A surface made mostly of β-strands poses a chemical problem for a binder. Acidic, basic and greasy side chains lie close together, and burying a charge or a backbone amide costs energy unless a partner replaces the water it loses. Here that surface belongs to a PPC domain-containing protein from a Candidatus Diapherotrites archaeon, and the binder is a nanobody.

Target sequence: MEKQLVISFSDGEDVLAGIKEAVKQHDVDLARFRSADGCLKDFELISDDYKDLKGVPEEHFVDKVSGRVLKQKDENYSVDLHLTLLKKVASKTNPVSGELRKGLASGELTFILTLSSLKSMIH

Starting nanobody: DVQLVESGGGLVQPGGSLRLSCAASESIFSDHAMAWYRQGPGEQRELVAVIGVLGSTDYADSVKGRFTISRDNAKNMVYLLMSNLRPEDTAVYYCNRLFGGPWGQGTQVTVSS

Every structure and verdict here comes from computation, and nothing is measured in an assay. Residues are numbered sequentially along each chain, without an antibody numbering scheme. Each step makes replacements in the nanobody that ranks best so far, called the template.

## Step 1

Q: The nanobody gets isoleucine in place of Val53 (CDR2) and glutamine in place of Phe99 (CDR3). Val53 rests on the target's Phe61 and hydrogen-bonds through its backbone to Asp63; Phe99 lies against the target's Val6, Thr110 and Ile112. Is predicted binding better, worse or the same?

A: Better, and this becomes the template. Ile53 keeps valine's contacts and also reaches the target's Leu86, while Gln99 hydrogen-bonds to the target's Asp37 and the backbone of Glu108. Elsewhere, the binder's Asp31 gains a salt bridge to target Lys92, and its Arg97 loses one to Asp37. Extra packing, better polar pairing or both may explain the gain.

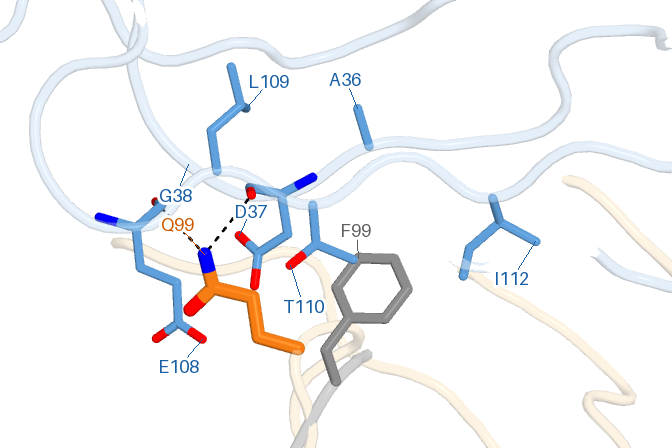
Glutamine (orange) in place of Phe99 (gray), with target residues in blue, including Asp37, Glu108 and Thr110. Only one of the repeated predictions is pictured each time, with dashes for its possible hydrogen bonds; the description keeps to bonds found in a majority of the models.

## Step 2

Q: Next come glutamine in place of Leu54 and arginine in place of Gln99. Leu54 lies against the target's Asp63, Leu86 and Pro95, and Gln99 bonds to its Asp37 and Glu108. Is this variant predicted to outperform the template?

A: No, it underperforms, with no reliable binding geometry. Lost CDR2 packing or lost CDR3 hydrogen bonds could be responsible.

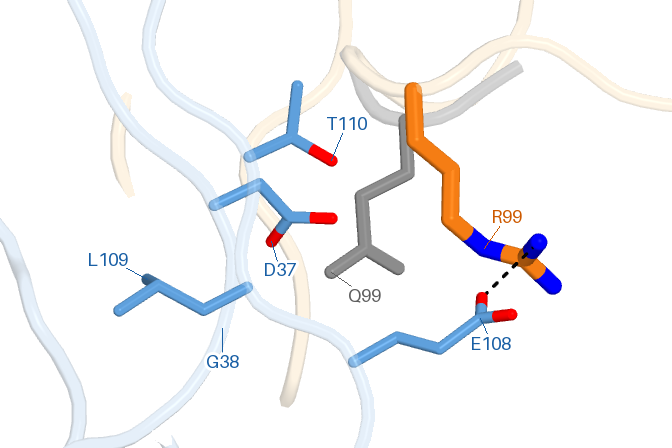
Arginine in place of Gln99, near the target's Asp37 and Glu108.

## Step 3

Q: Consider serine in place of Gly52, which only grazes the target's Asp63, with arginine in place of Leu54, which covers Asp63, Leu86 and Pro95. Is the predicted effect beneficial, detrimental or neutral?

A: Beneficial, and both are carried forward. Ser52 hydrogen-bonds to the side chain and backbone of the target's Asp63. Arg54 preserves leucine's contacts, probably using its long hydrocarbon stem, though the binder's Asp31 loses its salt bridge. The pair seems to suit an acid beside a greasy patch, but neither can be credited alone.

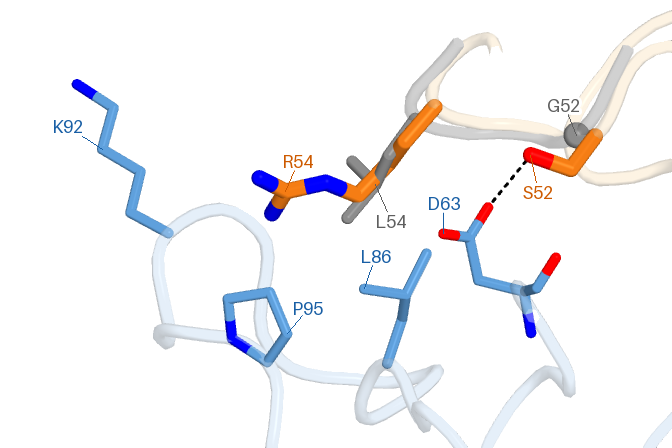
Serine in place of Gly52 and arginine in place of Leu54, by the target's Asp63, Leu86 and Pro95.

## Step 4

Q: The binder's Arg97 now only brushes the target's Asp37. Is glutamine in place of Arg97 a good or a bad idea for predicted binding?

A: A bad one: predicted binding drops sharply, and no dependable pose emerges. So slight a contact does not explain this. Arginine may support CDR3's shape or offset nearby negative charge.

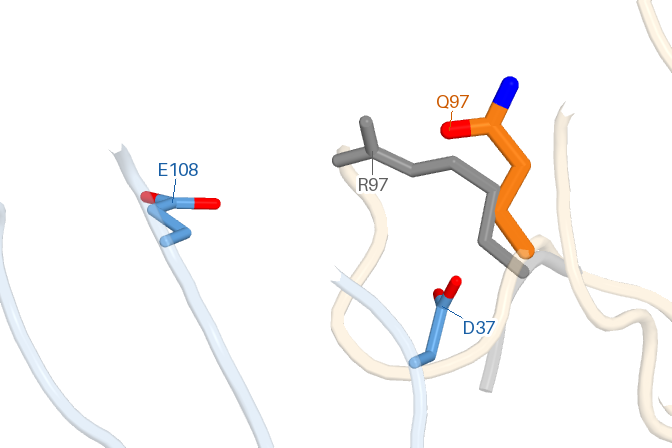
Glutamine in place of Arg97, overlaid on the template's pose near the target's Asp37 and Glu108.

## Step 5

Q: In CDR3, Leu98 nestles against the target's Ser35, Ala36, Asp37 and Ile112. Does predicted binding rise with tyrosine in place of Leu98?

A: No, it falls steeply, and the complex is not modelled with confidence. A rigid aromatic ring is probably too bulky for this space against the strands.

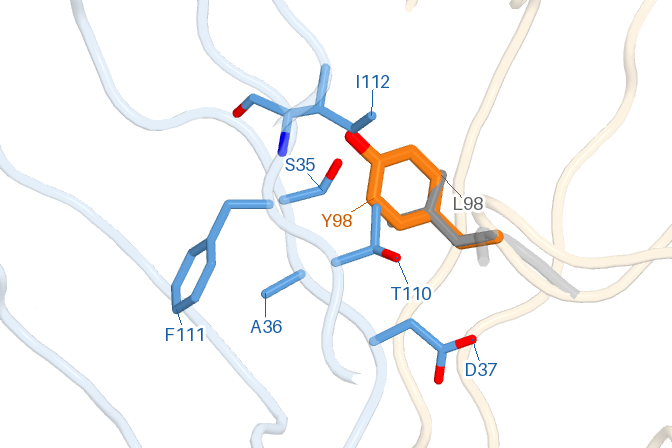
Tyrosine in place of Leu98, overlaid on the template's pose by the target's Ser35, Ala36 and Ile112.

## Step 6

Q: Take arginine in place of Ile53, which sits on the target's Phe61 and Leu86, and histidine in place of Tyr59, which skims its Arg34. Is this a stronger or a weaker candidate?

A: Much weaker, by prediction, with no trustworthy pose. A long, charged side chain plausibly fits the greasy patch badly, though His59 may share the blame.

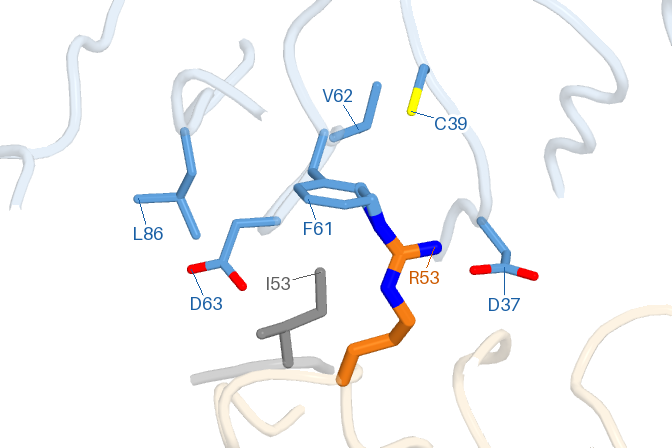
Arginine in place of Ile53, near the target's Phe61, Asp63 and Leu86.

## Step 7

Q: This step puts threonine in place of Asp31 (CDR1), which touches the target's Phe61, and threonine in place of Leu98, which meets its Ser35, Ala36, Asp37 and Ile112. Is predicted binding better, worse or unchanged?

A: Worse. Both threonines keep those neighbors, and Thr98 adds a hydrogen bond to the target's Ser35. However, the binder's Ala33 loses its hold on target Asp37, and Gln99 loses one bond to it. Those losses may outweigh the contacts gained.

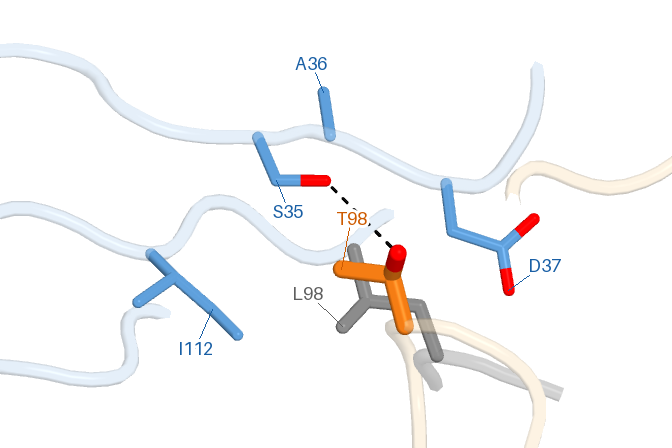
Threonine in place of Leu98, beside the target's Ser35, Asp37 and Ile112.

## Step 8

Q: The binder's Ala33 touches the target's Asp37 and bonds to it through the backbone, while Arg97 scarcely reaches it. Are tyrosine in place of Ala33 and glycine in place of Arg97 predicted to outperform the template?

A: No, they underperform by a wide margin, and the nanobody docks differently. Tyr33 now lies on the target's Phe61 and Val62 and bonds to the backbone of Gly38 and Val62; Gly97 makes no lasting contact. Crowding by the ring or loss of the arginine could cause the shift.

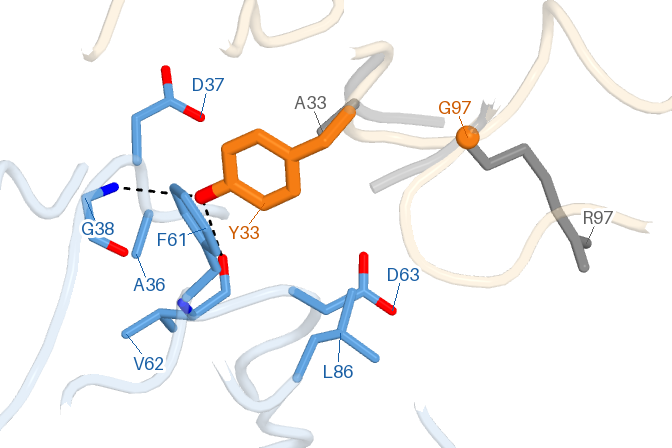
Tyrosine in place of Ala33 and glycine in place of Arg97, with the old binder overlaid on the new pose near the target's Asp37, Phe61 and Val62.

## Step 9

Q: In CDR2, Ser56 makes only glancing contact with the target's Lys64. Which label fits the prediction for alanine in place of Ser56: beneficial, detrimental or neutral?

A: Strongly detrimental, and no convincing pose is found. The contacts offer no explanation; the hydroxyl perhaps helps organize the loop.

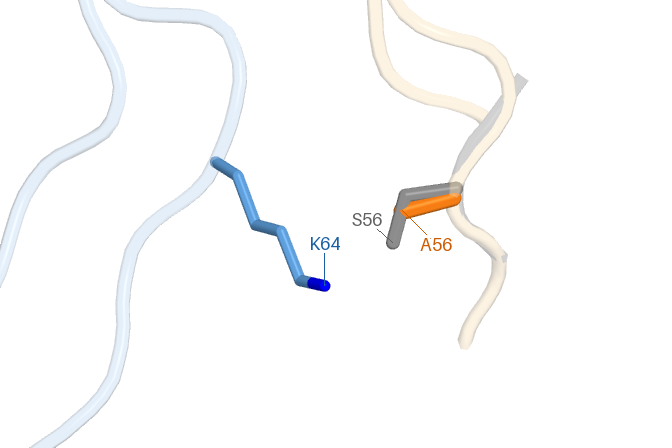
Alanine in place of Ser56, overlaid on the template's pose by the target's Lys64.

## Step 10

Q: What about leucine in place of Ile53, which contacts the target's Phe61 and Leu86, plus glycine in place of Ser56, at the fringe of its Lys64? Good idea or bad?

A: Bad; predicted affinity falls a long way, and the docking is uncertain. Leucine branches differently and glycine loosens a backbone, so either might disturb CDR2. The loss of Ser56 could suffice, given step 9.

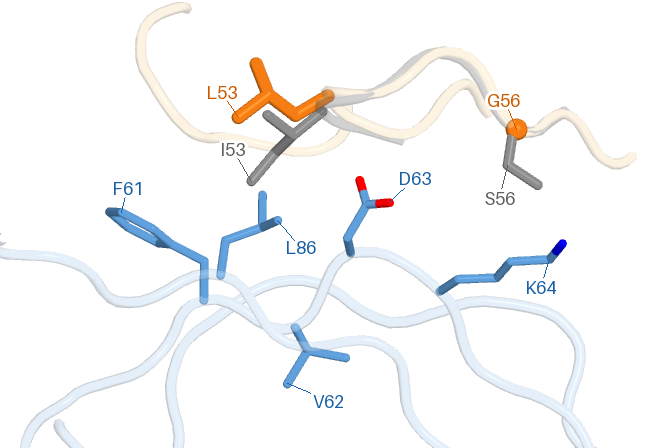
Leucine in place of Ile53 and glycine in place of Ser56, overlaid on the template's pose along the target's Phe61, Asp63 and Lys64.

## Step 11

Q: The binder's Asp31 leans on the target's Phe61. Determine whether predicted binding rises with leucine in place of Asp31.

A: No, it falls heavily, leaving no credible pose. The contacts do not say why, but greasiness alone is evidently not enough beside this ring.

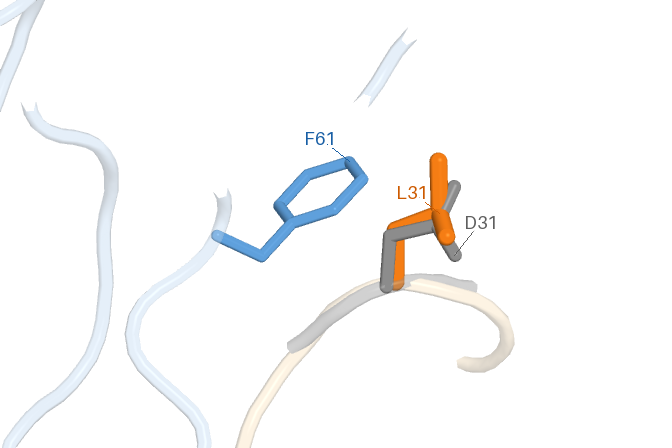
Leucine in place of Asp31, overlaid on the template's pose next to the target's Phe61.

## Step 12

Q: Try leucine in place of Arg54, which covers the target's Asp63, Leu86 and Pro95, and aspartate in place of Leu98, which lies over its Ser35 to Asp37 and Ile112. Stronger or weaker?

A: Far weaker, the prediction says, with no settled pose. Earlier templates dock with Leu54, so suspicion falls on Asp98, which would bury one acid beside another, the target's Asp37.

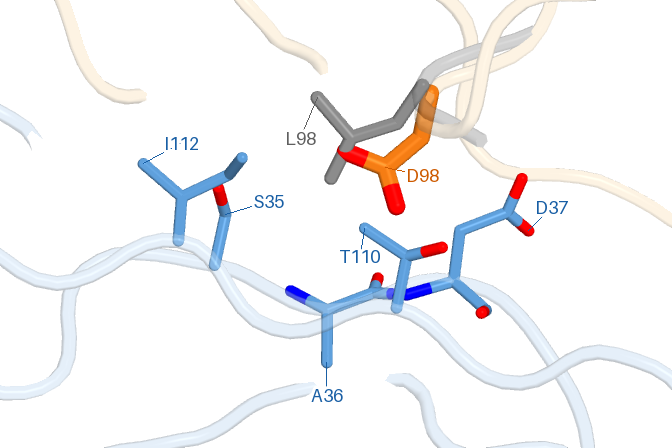
Aspartate in place of Leu98, overlaid on the template's pose near the target's Asp37 and Ile112.

## Step 13

Q: The variant has tryptophan in place of Tyr59, which hardly meets the target's Arg34, and serine in place of Leu98, the neighbor of its Ala36 and Ile112. Is predicted binding better, worse or the same?

A: Much worse, and the binder cannot be placed reliably. Serine would leave leucine's space underfilled, although the larger ring at 59 may also interfere.

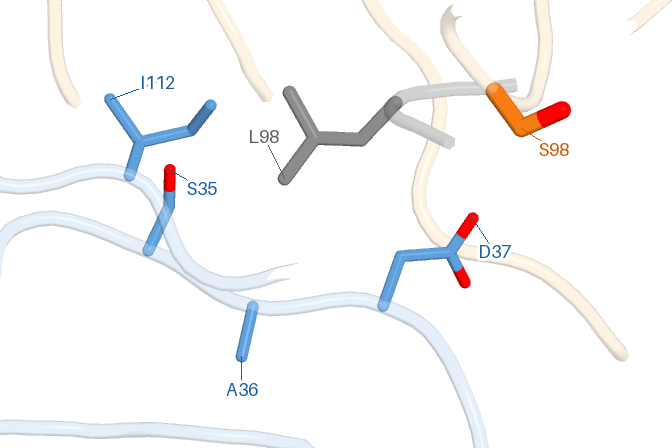
Serine in place of Leu98, overlaid on the template's pose by the target's Ala36 and Ile112.

## Step 14

Q: Now there is glutamine in place of Tyr59, at the edge of the target's Arg34, and glutamine in place of Leu98, against its Ser35 to Asp37 and Ile112. Is this expected to outperform the template?

A: No, it falls far short, without a well-defined pose. Glutamine roughly matches leucine in size, so polarity may be the trouble, but the two replacements cannot be separated.

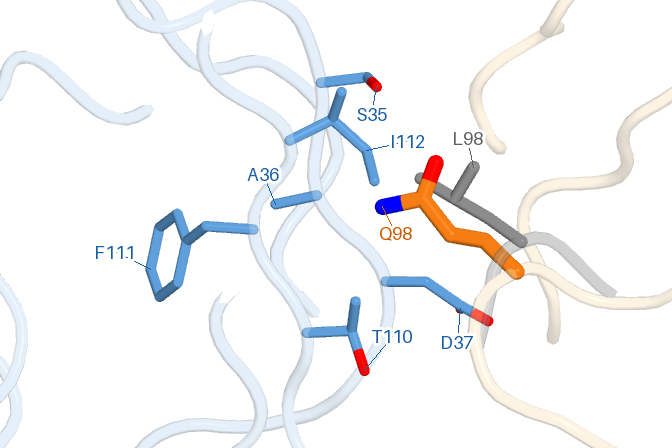
Glutamine in place of Leu98, overlaid on the template's pose by the target's Ser35, Ala36 and Ile112.

## Step 15

Q: The binder's Gln99 hydrogen-bonds to both the side chain and the backbone of the target's Asp37. Is arginine in place of Gln99, on its own, predicted to be beneficial, detrimental or neutral?

A: Highly detrimental. Arg99 lies against the target's Glu108 and Thr110 and gives up the bonds to Asp37. A new backbone bond from the binder's Tyr59 to target Arg34 does not compensate. Hydrogen-bond geometry seems to matter more here than opposite charge.

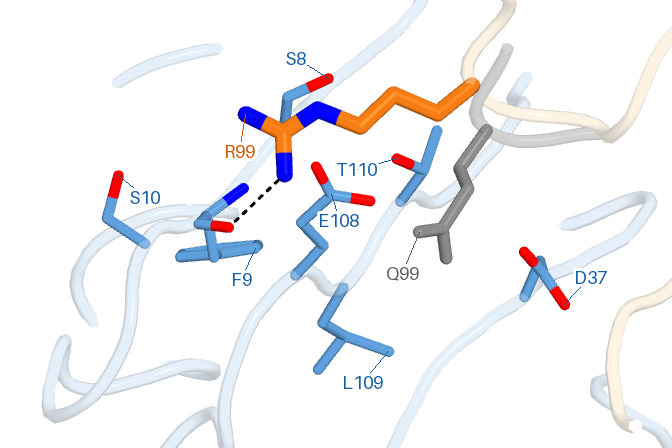
Arginine in place of Gln99, near the target's Asp37, Glu108 and Thr110.

## Step 16

Q: The side chain of the binder's Ile53 contacts the target's Phe61 and Leu86. Is threonine in place of Ile53 a good idea or a bad one?

A: Bad; modelled binding drops greatly, and the pose is doubtful. Threonine resembles the original valine in shape, which suggests that its hydroxyl is unwelcome on this hydrophobic patch.

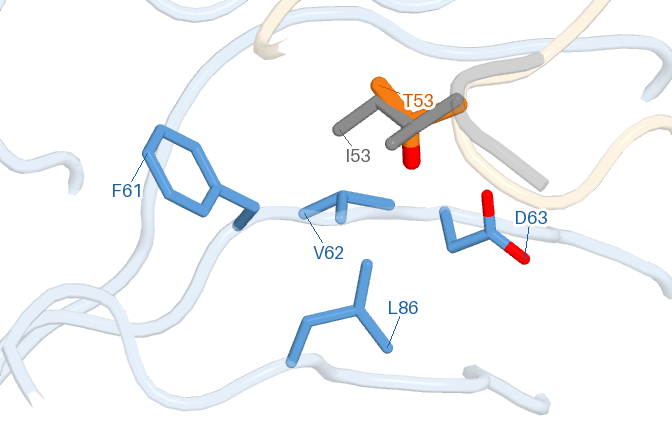
Threonine in place of Ile53, overlaid on the template's pose by the target's Phe61 and Leu86.

## Step 17

Q: Does predicted binding rise with lysine in place of Arg54, which lies on the target's Asp63, Leu86 and Pro95, and proline in place of Leu98, which lies along its Ser35 to Asp37 and Ile112?

A: No, it plunges, and no firm pose results. Lysine keeps the charge, whereas proline removes a backbone NH and constrains CDR3. Proline is the likelier cause, though it is not tested alone.

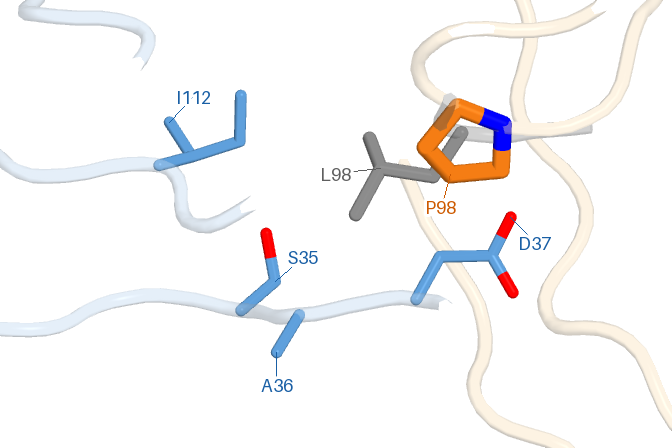
Proline in place of Leu98, overlaid on the template's pose near the target's Ala36, Asp37 and Ile112.

## Step 18

Q: The binder's Asp31 touches only the target's Phe61. Would phenylalanine in place of Asp31 make a stronger or a weaker candidate?

A: Much stronger, by prediction, and it becomes the template. Phe31 contacts the target's Phe61, Lys88 and Thr93. The binder's Arg54 also gains a salt bridge to target Asp63, while Ile53 leaves Phe61. A broad, flat ring probably spans this patch in a way that leucine cannot.

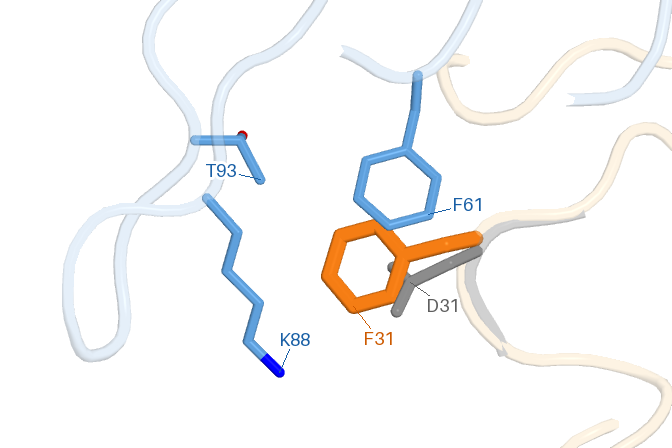
Phenylalanine in place of Asp31, with the target's Phe61, Lys88 and Thr93.

## Step 19

Q: The binder's Ile53 now rests on the target's Leu86 and keeps its backbone bond to Asp63. With aspartate in place of Ile53, is predicted binding better, worse or the same?

A: Far worse, with no reliable pose. The carboxylate would trade away hydrophobic contact and probably repel the target's Asp63.

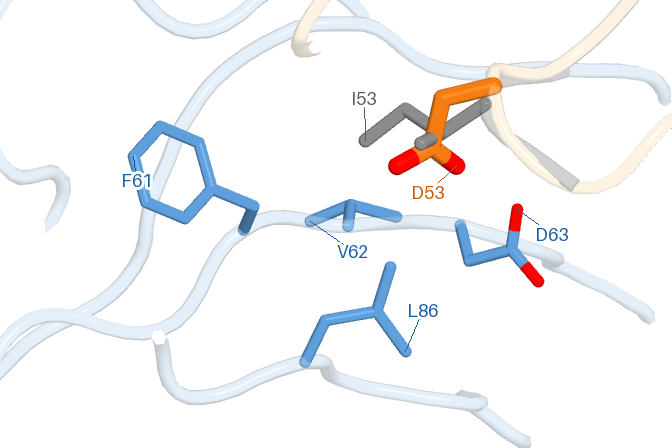
Aspartate in place of Ile53, overlaid on the template's pose by the target's Asp63 and Leu86.

## What the target wants

The best design comes from step 18 and carries Phe31, Ser52, Ile53, Arg54 and Gln99. It is predicted to bind far better than the start, through a confidently modelled interface.

Final nanobody: DVQLVESGGGLVQPGGSLRLSCAASESIFSFHAMAWYRQGPGEQRELVAVISIRGSTDYADSVKGRFTISRDNAKNMVYLLMSNLRPEDTAVYYCNRLQGGPWGQGTQVTVSS

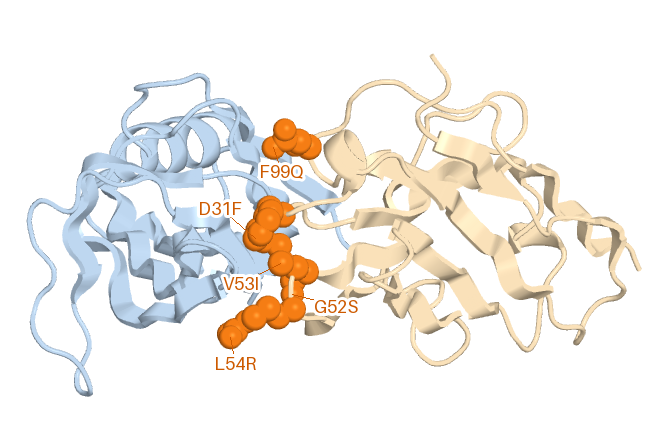
The final complex, with the target pale blue, the binder pale orange and the side chains that differ from the start as orange spheres.

The predictions favor surrounding two target aspartates with hydrogen bonds. Asp37 is held by the binder's His32 and Gln99 and the backbones of Ala33 and Leu98. Asp63 is held by Ser52, the backbones of Ile53 and Arg54, and the charge of Arg54. Off to one side, the binder's Asp58 pairs with target Arg34.

Around these bonds, the predictions favor closely fitted nonpolar groups: an aromatic ring at binder position 31 against the target's Phe61, a branched hydrophobe such as isoleucine at 53 against Leu86, and leucine at 98 against Ala36 and Ile112. They disfavor leucine at 31, polar or charged groups at 53, and arginine at 99, and every variant that replaces Leu98 loses ground. They also favor keeping the binder's Ser56 and Arg97, which hardly touch the target yet are costly to replace.